# Nanobody mutations against an ArnR1-like winged helix-turn-helix domain

How should a nanobody cover a site where charged side chains crowd around exposed hydrophobic ones? Charged groups give up water when buried and need partners in return, while nonpolar groups need a close fit. The ArnR1-like winged helix-turn-helix domain-containing protein from candidate division MSBL1 poses this problem across its glutamate-rich strands and the neighbouring helices. All structures and outcomes here are computed, not measured in experiments.

The target, possibly one domain of the full protein: MARSRCEIVSDILETVKNENDCKKTTIIRLANLDWDMASKYLNDLDKDGFLESFEDESKGNEVFELSKKGKLLLKSLKKIRKICTIL

The starting nanobody: EVQLVESGGGLVQPGGSLRLSCVGSGRDVDLYSRGWYRQAPGQEPEFLARIRQSGRIAYADSVKGRFTISRDLAKSTVYLQMDYLKPEDTAVYYCNALRRYLKEEAWGQGTQVTVSS

Backbone model:
């Protein structure tokens, strides 16, 4: 029942891809994380250049977007998941 | 640590153009968003333009249409093309590099732009 690290990364990246003005609280809610998990994963994903945060112009909130590298990683993870489902 | 070096400033006549360069170096420099700010004597610093790691660009309304930010990732260099320059564009122009979530930021030393007859 527990998700693998790769499944958690995929869920985070998918959330960031799909949500406009994606905040950390949005990631926690939609990727089914707690605050400590989200902090660890977001730190690692930012550090390795898969996502980036910036300030939302309208409200000054910190929001996330995928980098080019992050989009490629998500595509790869989705392809692997599809293959593993067939097997 | 990231280091930034600006160049390309100088004296130009009103209506003229300048291209500023910001060469970046250091670990993961291309993962930082890069921005341009300016400050004239006795005034608050002013945001001009930013290019995010993703390549997405934002401009301040005051310079939209006249200034263009771009980058050359092979050289880790960001540019600010400034066209139709006016005397009120006279300022020191600073390059900024930012990784907001990690709270990592660097500034260049600045380059003087003077628009005068």
């Amino acid at each position: 029942m527990a998700r693998s690290r790769c499944e958690i990364v995929s869920d985070i990246l998918e959330t960031v891809k799909n949500e406009n003005d994606c905040k950390k609280t949005t990631i926690i809610r939609l990727a089914n994380l707690d605050w400590d998990m989200a902090s660890k994963y977001l730190n690692d994903l930012d550090k390795d250049g898969f996502l980036e945060s910036f300030e939302d112009e309208s409200k000054g909130n910190e929001v996330f977007e995928l980098s080019k590298k992050g989009k490629l990683l998500l595509k790869s993870l989705k392809k692997i998941r599809k293959i593993c489902t067939i097997l | 640590e990231v280091q930034l070096v600006e160049s390309g400033g100088g004296l130009v006549q009103p209506g003229g153009s300048l291209r500023l360069s910001c060469v970046g170096s250091g670990r993961d420099v291309d993962l930082y968003s890069r921005g341009w700010y300016r400050q004239a004597p006795g005034q608050e610093p002013e945001f001009l333009a930013r290019i995010r790691q993703s390549g997405r660009i934002a401009y301040a309304d005051s310079v939209k249409g006249r200034f263009t930010i771009s980058r050359d990732l092979a050289k880790s260099t960001v540019y600010l093309q400034m066209d139709y320059l006016k005397p009120e564009d006279t300022a020191v122009y600073y390059c900024n590099a930012l990784r907001r979530y990690l709270k990592e930021e660097a500034w260049g030393q600045g380059t003087q732009v003077t628009v005068s007859s």

Numbering runs sequentially along each chain and follows no antibody scheme. Every mutation is in the binder, and each variant is made from and compared with the parent, the best design so far.

At the start, the binder's CDR2 lies against target Glu52, Phe54 and Glu65 on the strands. CDR3 spans strand residues Ser53 to Glu55 and the helix bearing target Leu42, Asn43 and Asp46, while CDR1 touches the target's loop at Gly49.

## Arg100Lys

With Arg100Lys in place, the binder is predicted to fall far short of the parent. In CDR3, Arg100 lies along target Ser53, Phe54 and Glu55, forming a salt bridge with the last. The lysine variant has no reliable docked structure. Positive charge alone is evidently not enough, and the broad guanidinium group may supply packing that lysine's amine cannot.

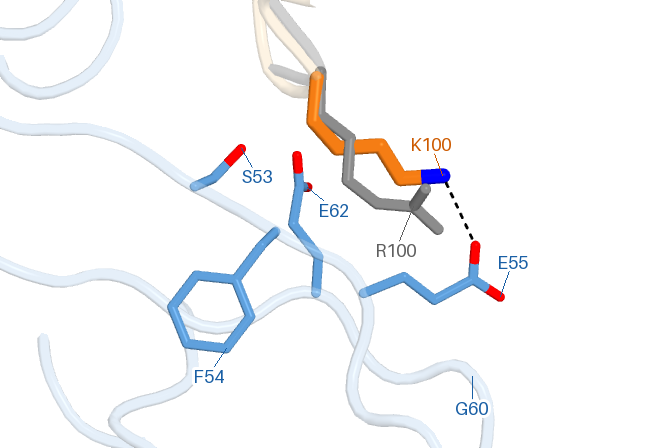
Arg100Lys near target Ser53, Phe54, Glu55 and Glu62, with the old side chain gray, the new one orange and target residues blue. Only one of the repeated predictions is pictured each time, with dashes for its possible hydrogen bonds; some don't hold up in repeat predictions, and the text doesn't count them.

## Arg52Ile + Tyr101Phe

Predicted binding with Arg52Ile + Tyr101Phe worsens sharply. Arg52 in CDR2 rests on target Phe54 and pairs with Glu65. Tyr101 in CDR3 packs against target Leu42, Asn43, Asp46 and Phe64, and its main chain hydrogen-bonds to Ser53. The variant loses both a charge and a hydroxyl and cannot be placed with confidence, so either mutation could be responsible.

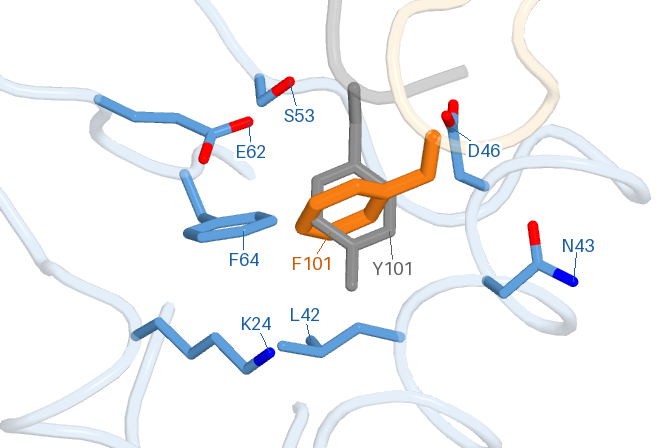
Tyr101Phe among target Lys24, Leu42, Asn43, Asp46 and Phe64.

## Arg56Ser + Tyr101Phe

The Arg56Ser + Tyr101Phe variant is expected to bind much less strongly than the parent. Arg56 in CDR2 forms a salt bridge with target Glu65, which a short, neutral serine cannot replace. Again no dependable complex emerges. The missing Tyr101 hydroxyl is common to both double variants, making it a suspect, but neither isolates it.

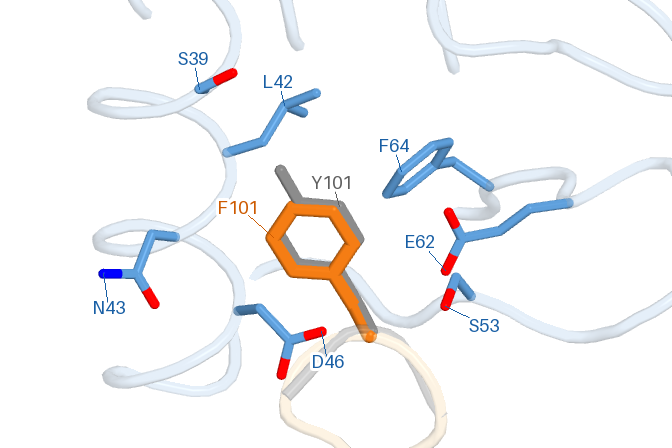
Tyr101Phe beside target Ser39, Leu42, Asp46 and Phe64.

## Gln53Leu

With Gln53Leu, the modelled association with the target improves. Gln53 in CDR2 contributes only a main-chain hydrogen bond to target Glu52. Leucine keeps it, packs against Glu52 and Ser67, and adds a backbone-to-backbone hydrogen bond with target Lys68. A nonpolar side chain seems to seat this loop more snugly.

The neighbours adjust too. Binder Ser33 and Arg52 gain contact with target Glu52, and binder Leu31 shifts from Gly49 to Asp48. Hydrogen bonds from binder Ser54 to Glu52 and from Arg99 to the Asp46 backbone are lost. Gln53Leu is carried forward.

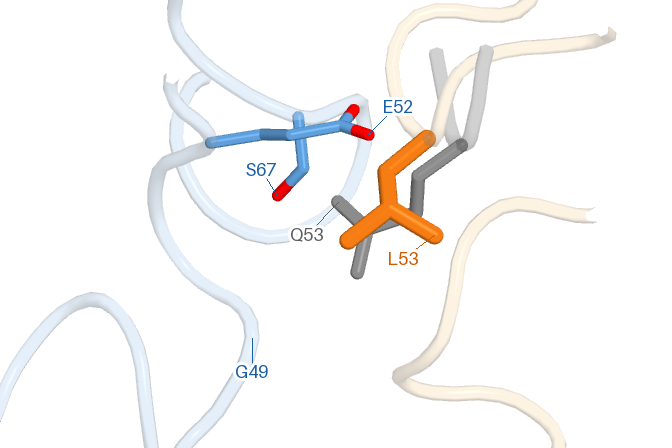
Gln53Leu next to target Gly49, Glu52 and Ser67.

## Tyr101Ala

The Tyr101Ala variant's computed affinity drops steeply. Alanine removes the ring that bridges the target's helix, at Leu42, Asn43 and Asp46, and its strand, at Phe64. No convincing arrangement is found. Since alanine could still offer the main-chain bond to target Ser53, the loss probably lies with the side chain.

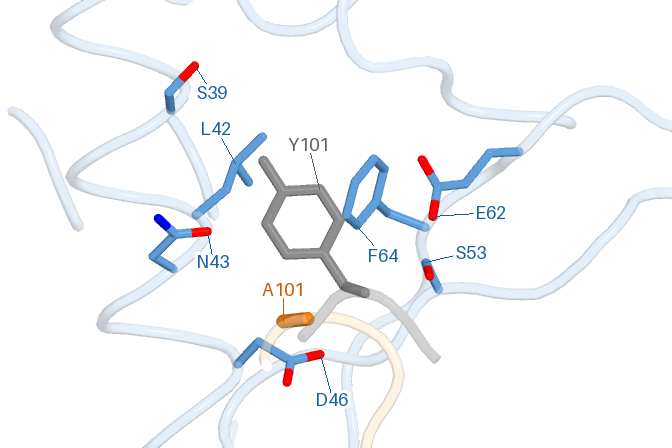
Tyr101Ala laid onto the parent's pose, near target Leu42, Asn43, Asp46 and Phe64.

## Leu53Asn

Binding after Leu53Asn is predicted to be far weaker. Asparagine resembles leucine in outline but puts a polar amide where hydrocarbon packs against target Glu52 and Ser67. The variant's position is uncertain, though the result fits the earlier preference for leucine over glutamine.

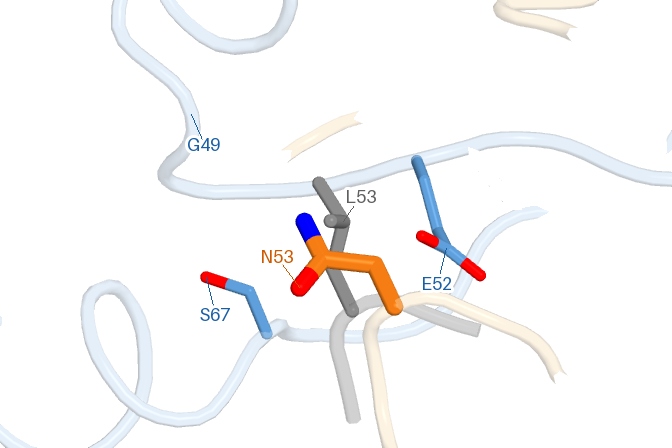
Leu53Asn with target Gly49, Glu52 and Ser67.

## Arg100Asp

With Arg100Asp in place, the modelled binder greatly underperforms the parent. Aspartate still touches target Phe54 and hydrogen-bonds to the Glu55 backbone, but the salt bridge is gone and its carboxylate sits close to target Glu62. Binder Arg52 and Ser54 also lose their salt bridge and packing, respectively, with Glu65. Charge repulsion and reduced coverage of the strand are plausible causes.

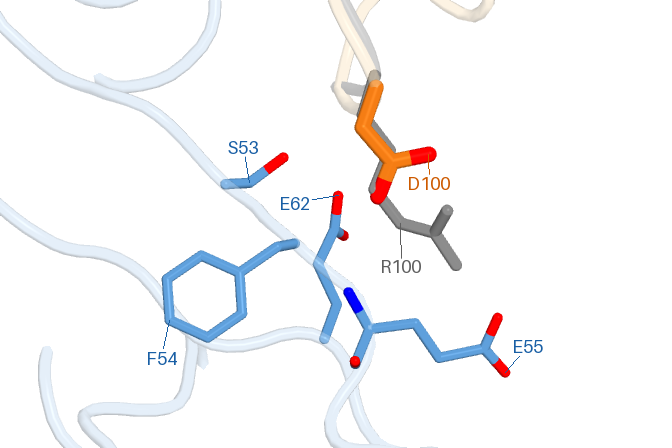
Arg100Asp facing target Ser53, Phe54, Glu55 and Glu62.

## Arg56Lys

Computed binding with Arg56Lys holds about level. Lysine takes over arginine's salt bridge with target Glu65, suggesting that either long cation serves here. With no clear gain, the parent keeps Arg56.

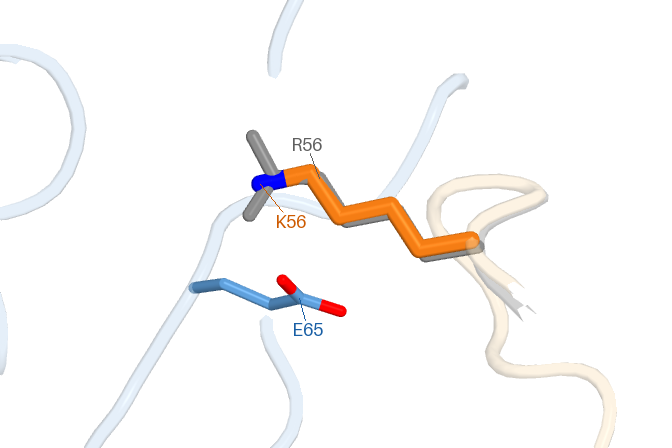
Arg56Lys and target Glu65.

## Leu31Ile

The Leu31Ile variant is predicted to bind less strongly than the parent. Leu31 in CDR1 rests on target Asp48 at the helix end, whereas isoleucine touches Gly49 instead. Binder Arg99 regains a salt bridge with target Asp46, yet this does not compensate. Branching nearer the backbone may spoil the fit, although the contacts give no firm explanation.

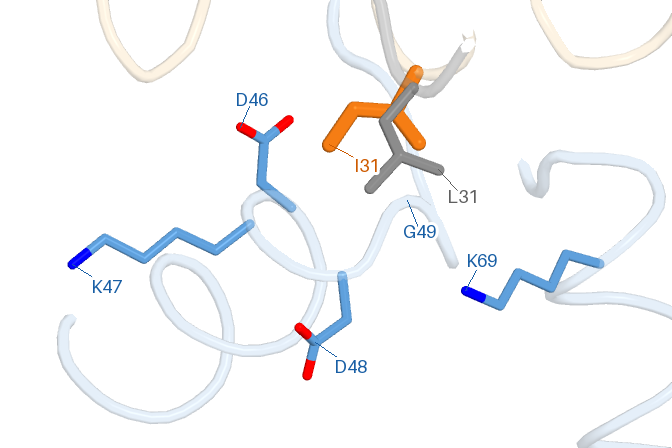
Leu31Ile near target Asp46, Lys47, Asp48 and Gly49.

## Leu53Ile

With Leu53Ile, the computed association deteriorates markedly. Isoleucine retains the main-chain bond to target Glu52 and the packing on Glu52 and Ser67, but loses the backbone pairing with Lys68. Several neighbours revert to their starting contacts: binder Leu31 returns to target Gly49, Ser33 releases Glu52, and Ser54 and Arg99 recover their old hydrogen bonds. Hydrophobicity alone seems insufficient, and leucine's shape may be what lets the backbones meet.

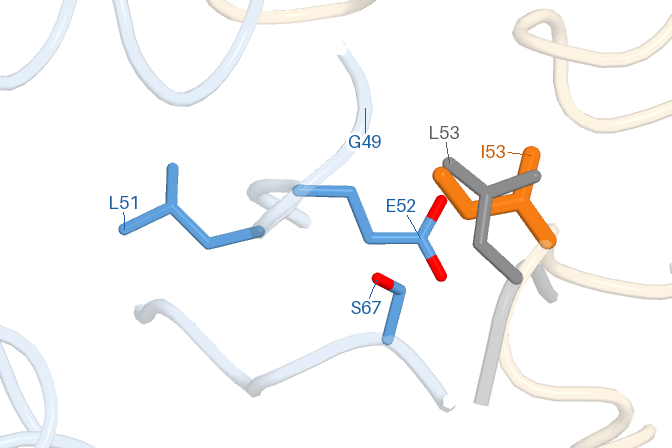
Leu53Ile beside target Gly49, Leu51, Glu52 and Ser67.

## Arg100Leu

The Arg100Leu variant's predicted affinity increases. Leucine gives up the salt bridge with target Glu55 but keeps the packing along Ser53, Phe54 and Glu55 and extends it to Glu62. Despite the surrounding acids, this position apparently rewards fit more than charge pairing, consistent with the poor showing of both lysine and aspartate. Arg100Leu joins Gln53Leu in the parent.

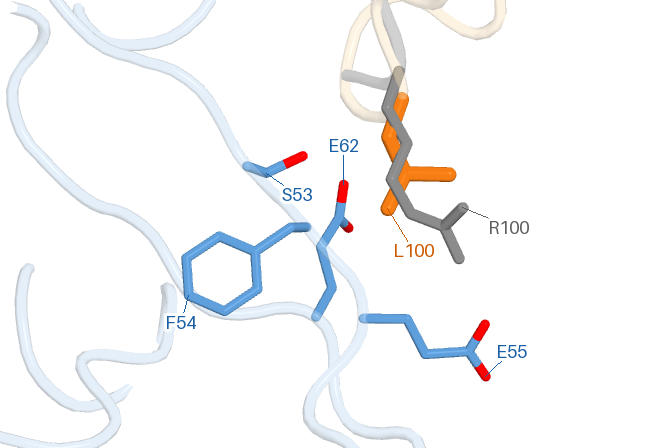
Arg100Leu against target Ser53, Phe54, Glu55 and Glu62.

## Tyr101Pro

Binding after Tyr101Pro is expected to be much weaker, and the model yields no trustworthy complex. Proline cannot fill the aromatic ring's place against target Leu42 and Phe64. It also constrains the loop and lacks an amide hydrogen, which could disturb the main-chain bond to target Ser53. The alanine result suggests that losing the ring is reason enough.

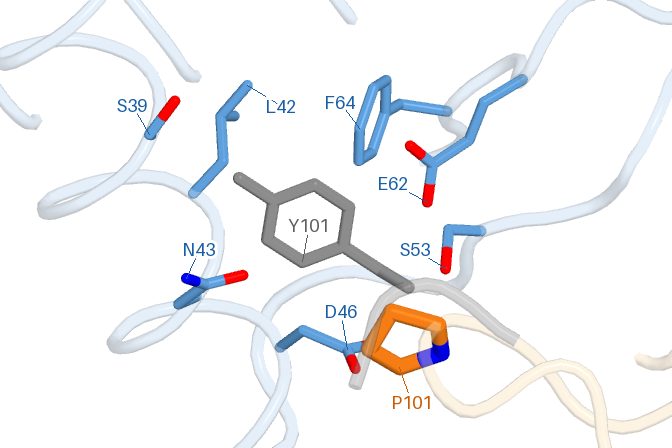
Tyr101Pro near target Leu42, Asp46, Ser53 and Phe64.

## Ser54Met + Leu100Tyr

With Ser54Met + Leu100Tyr in place, the binder is computed to trail the parent by a wide margin. Ser54 in CDR2 packs against target Glu65 and hydrogen-bonds to it, a role methionine's side chain cannot fully reproduce. Tyrosine brings a bulky ring to the strand surface that Leu100 covers. Lost bonding or crowding could be at fault, but the variant docks ambiguously and the mutations cannot be separated.

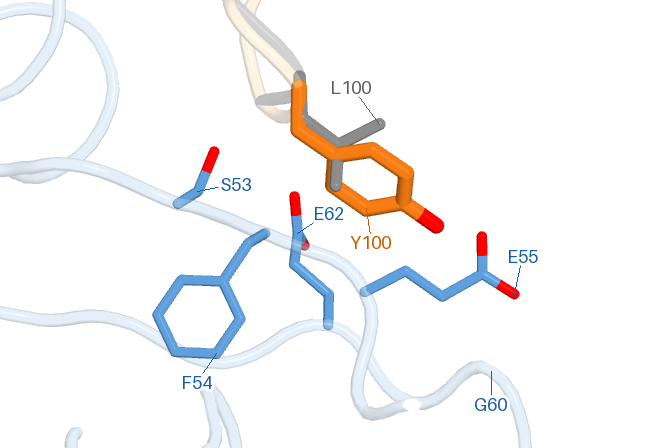
Leu100Tyr near target Ser53, Phe54, Glu55 and Glu62.

## Ser33Gln + Arg52Tyr

Predicted binding with Ser33Gln + Arg52Tyr improves. In CDR1, the longer Gln33 preserves serine's hydrogen bond to target Glu52 and also reaches the Ser53 backbone. Tyr52 gives up arginine's contact with target Glu65, salt bridge included, but keeps the packing on Glu52 and Phe54.

Binder Arg56 now packs on Phe54 while still pairing with Glu65, and the main chain of Ser54 bonds to Glu52 again. A close approach of like charges, binder Arg71 and target Lys68, disappears. Added hydrogen bonding and aromatic packing may both help, though neither mutation can be credited alone. Both are carried forward.

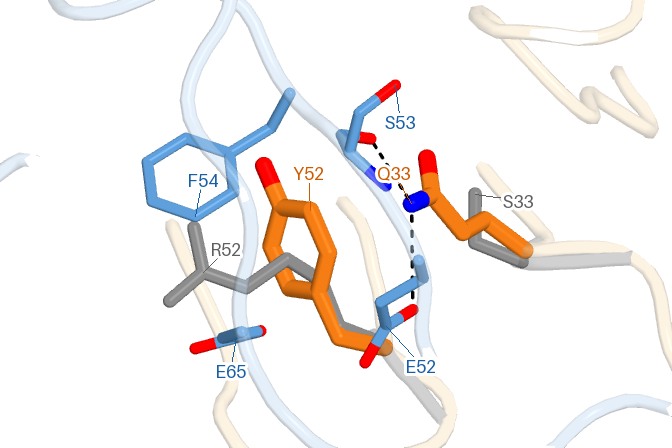
Ser33Gln + Arg52Tyr with target Glu52, Ser53, Phe54 and Glu65.

## Ser54Trp + Arg99Glu

The Ser54Trp + Arg99Glu variant is modelled as binding far less strongly than the parent. Tryptophan replaces the small hydroxyl partner of target Glu65 with a large ring. In CDR3, Arg99 hydrogen-bonds to the backbone of target Lys47, and glutamate would remove that donor while bringing negative charge near Asp46. With no settled binding mode, either explanation remains possible.

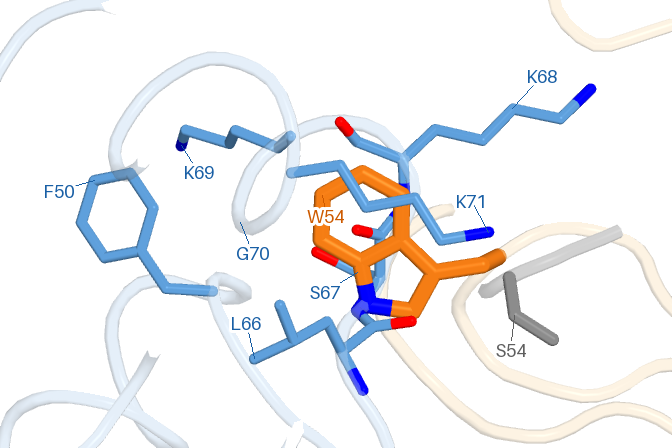
Ser54Trp laid onto the parent's pose, near target Leu66, Ser67, Lys68 and Lys71.

## Tyr52Asn

With Tyr52Asn, the predicted association deteriorates severely. Asparagine touches and hydrogen-bonds to target Glu52 but no longer reaches Phe54. Binder Gln33 loses its bonds to target Glu52 and Ser53, and Leu31 leaves Asp48. New contacts from binder Leu53 to Gly49 and Arg99 to Asp46 do not make up the difference. A large side chain here, whether arginine or tyrosine, seems to cover Phe54 and support its neighbours.

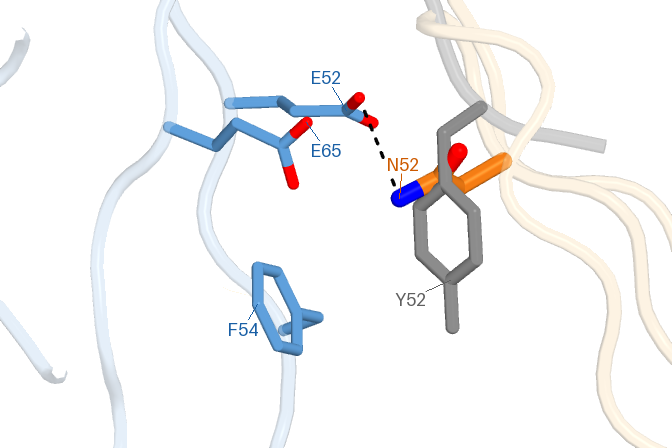
Tyr52Asn beside target Glu52, Phe54 and Glu65.

## The final design

The best design carries Ser33Gln + Arg52Tyr + Gln53Leu + Arg100Leu. It is predicted to bind far better than the starting nanobody, and its interface is modelled with confidence.

Final sequence: EVQLVESGGGLVQPGGSLRLSCVGSGRDVDLYQRGWYRQAPGQEPEFLARIYLSGRIAYADSVKGRFTISRDLAKSTVYLQMDYLKPEDTAVYYCNALRLYLKEEAWGQGTQVTVSS

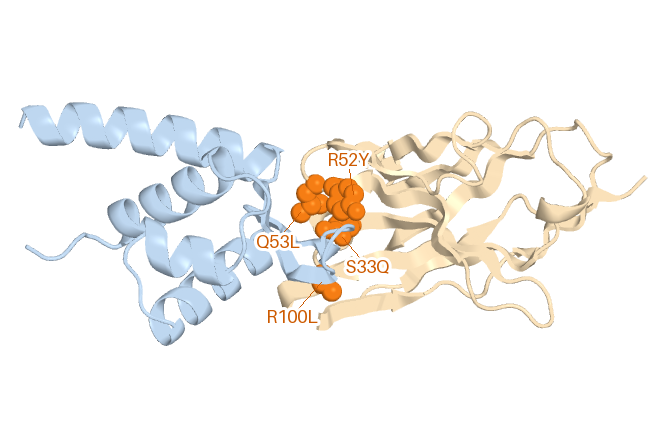
The final complex, with the target pale blue, the binder pale orange and side chains that differ from the start shown as orange spheres.

## What this target wants from a binder

The predictions favor well-fitted nonpolar and aromatic side chains on the target's strands, backed by hydrogen bonds. Binder position 53 prefers leucine, which packs on target Glu52 and Ser67 while its backbone pairs with Lys68. Position 100 prefers leucine too, against target Ser53, Phe54 and Glu62. Tyr52 covers target Phe54, partnered by Gln33, which bonds to Glu52 and the Ser53 backbone. Tyr101 fills the space between target Leu42 and Phe64, and in the final model also hydrogen-bonds to Lys24.

Around this core, the models support Leu31 against target Asp48, and arginine or lysine at binder position 56 to pair with Glu65. Binder Ser54 and Arg99 are reasonable to keep, though they are only ever changed alongside another residue.

The computed results argue against alanine or proline at binder position 101, asparagine at 52 or 53, isoleucine at 31 or 53, and lysine or aspartate at 100. Although the site is rich in acids, the predictions favor a close fit over pairing every carboxylate with a positive charge.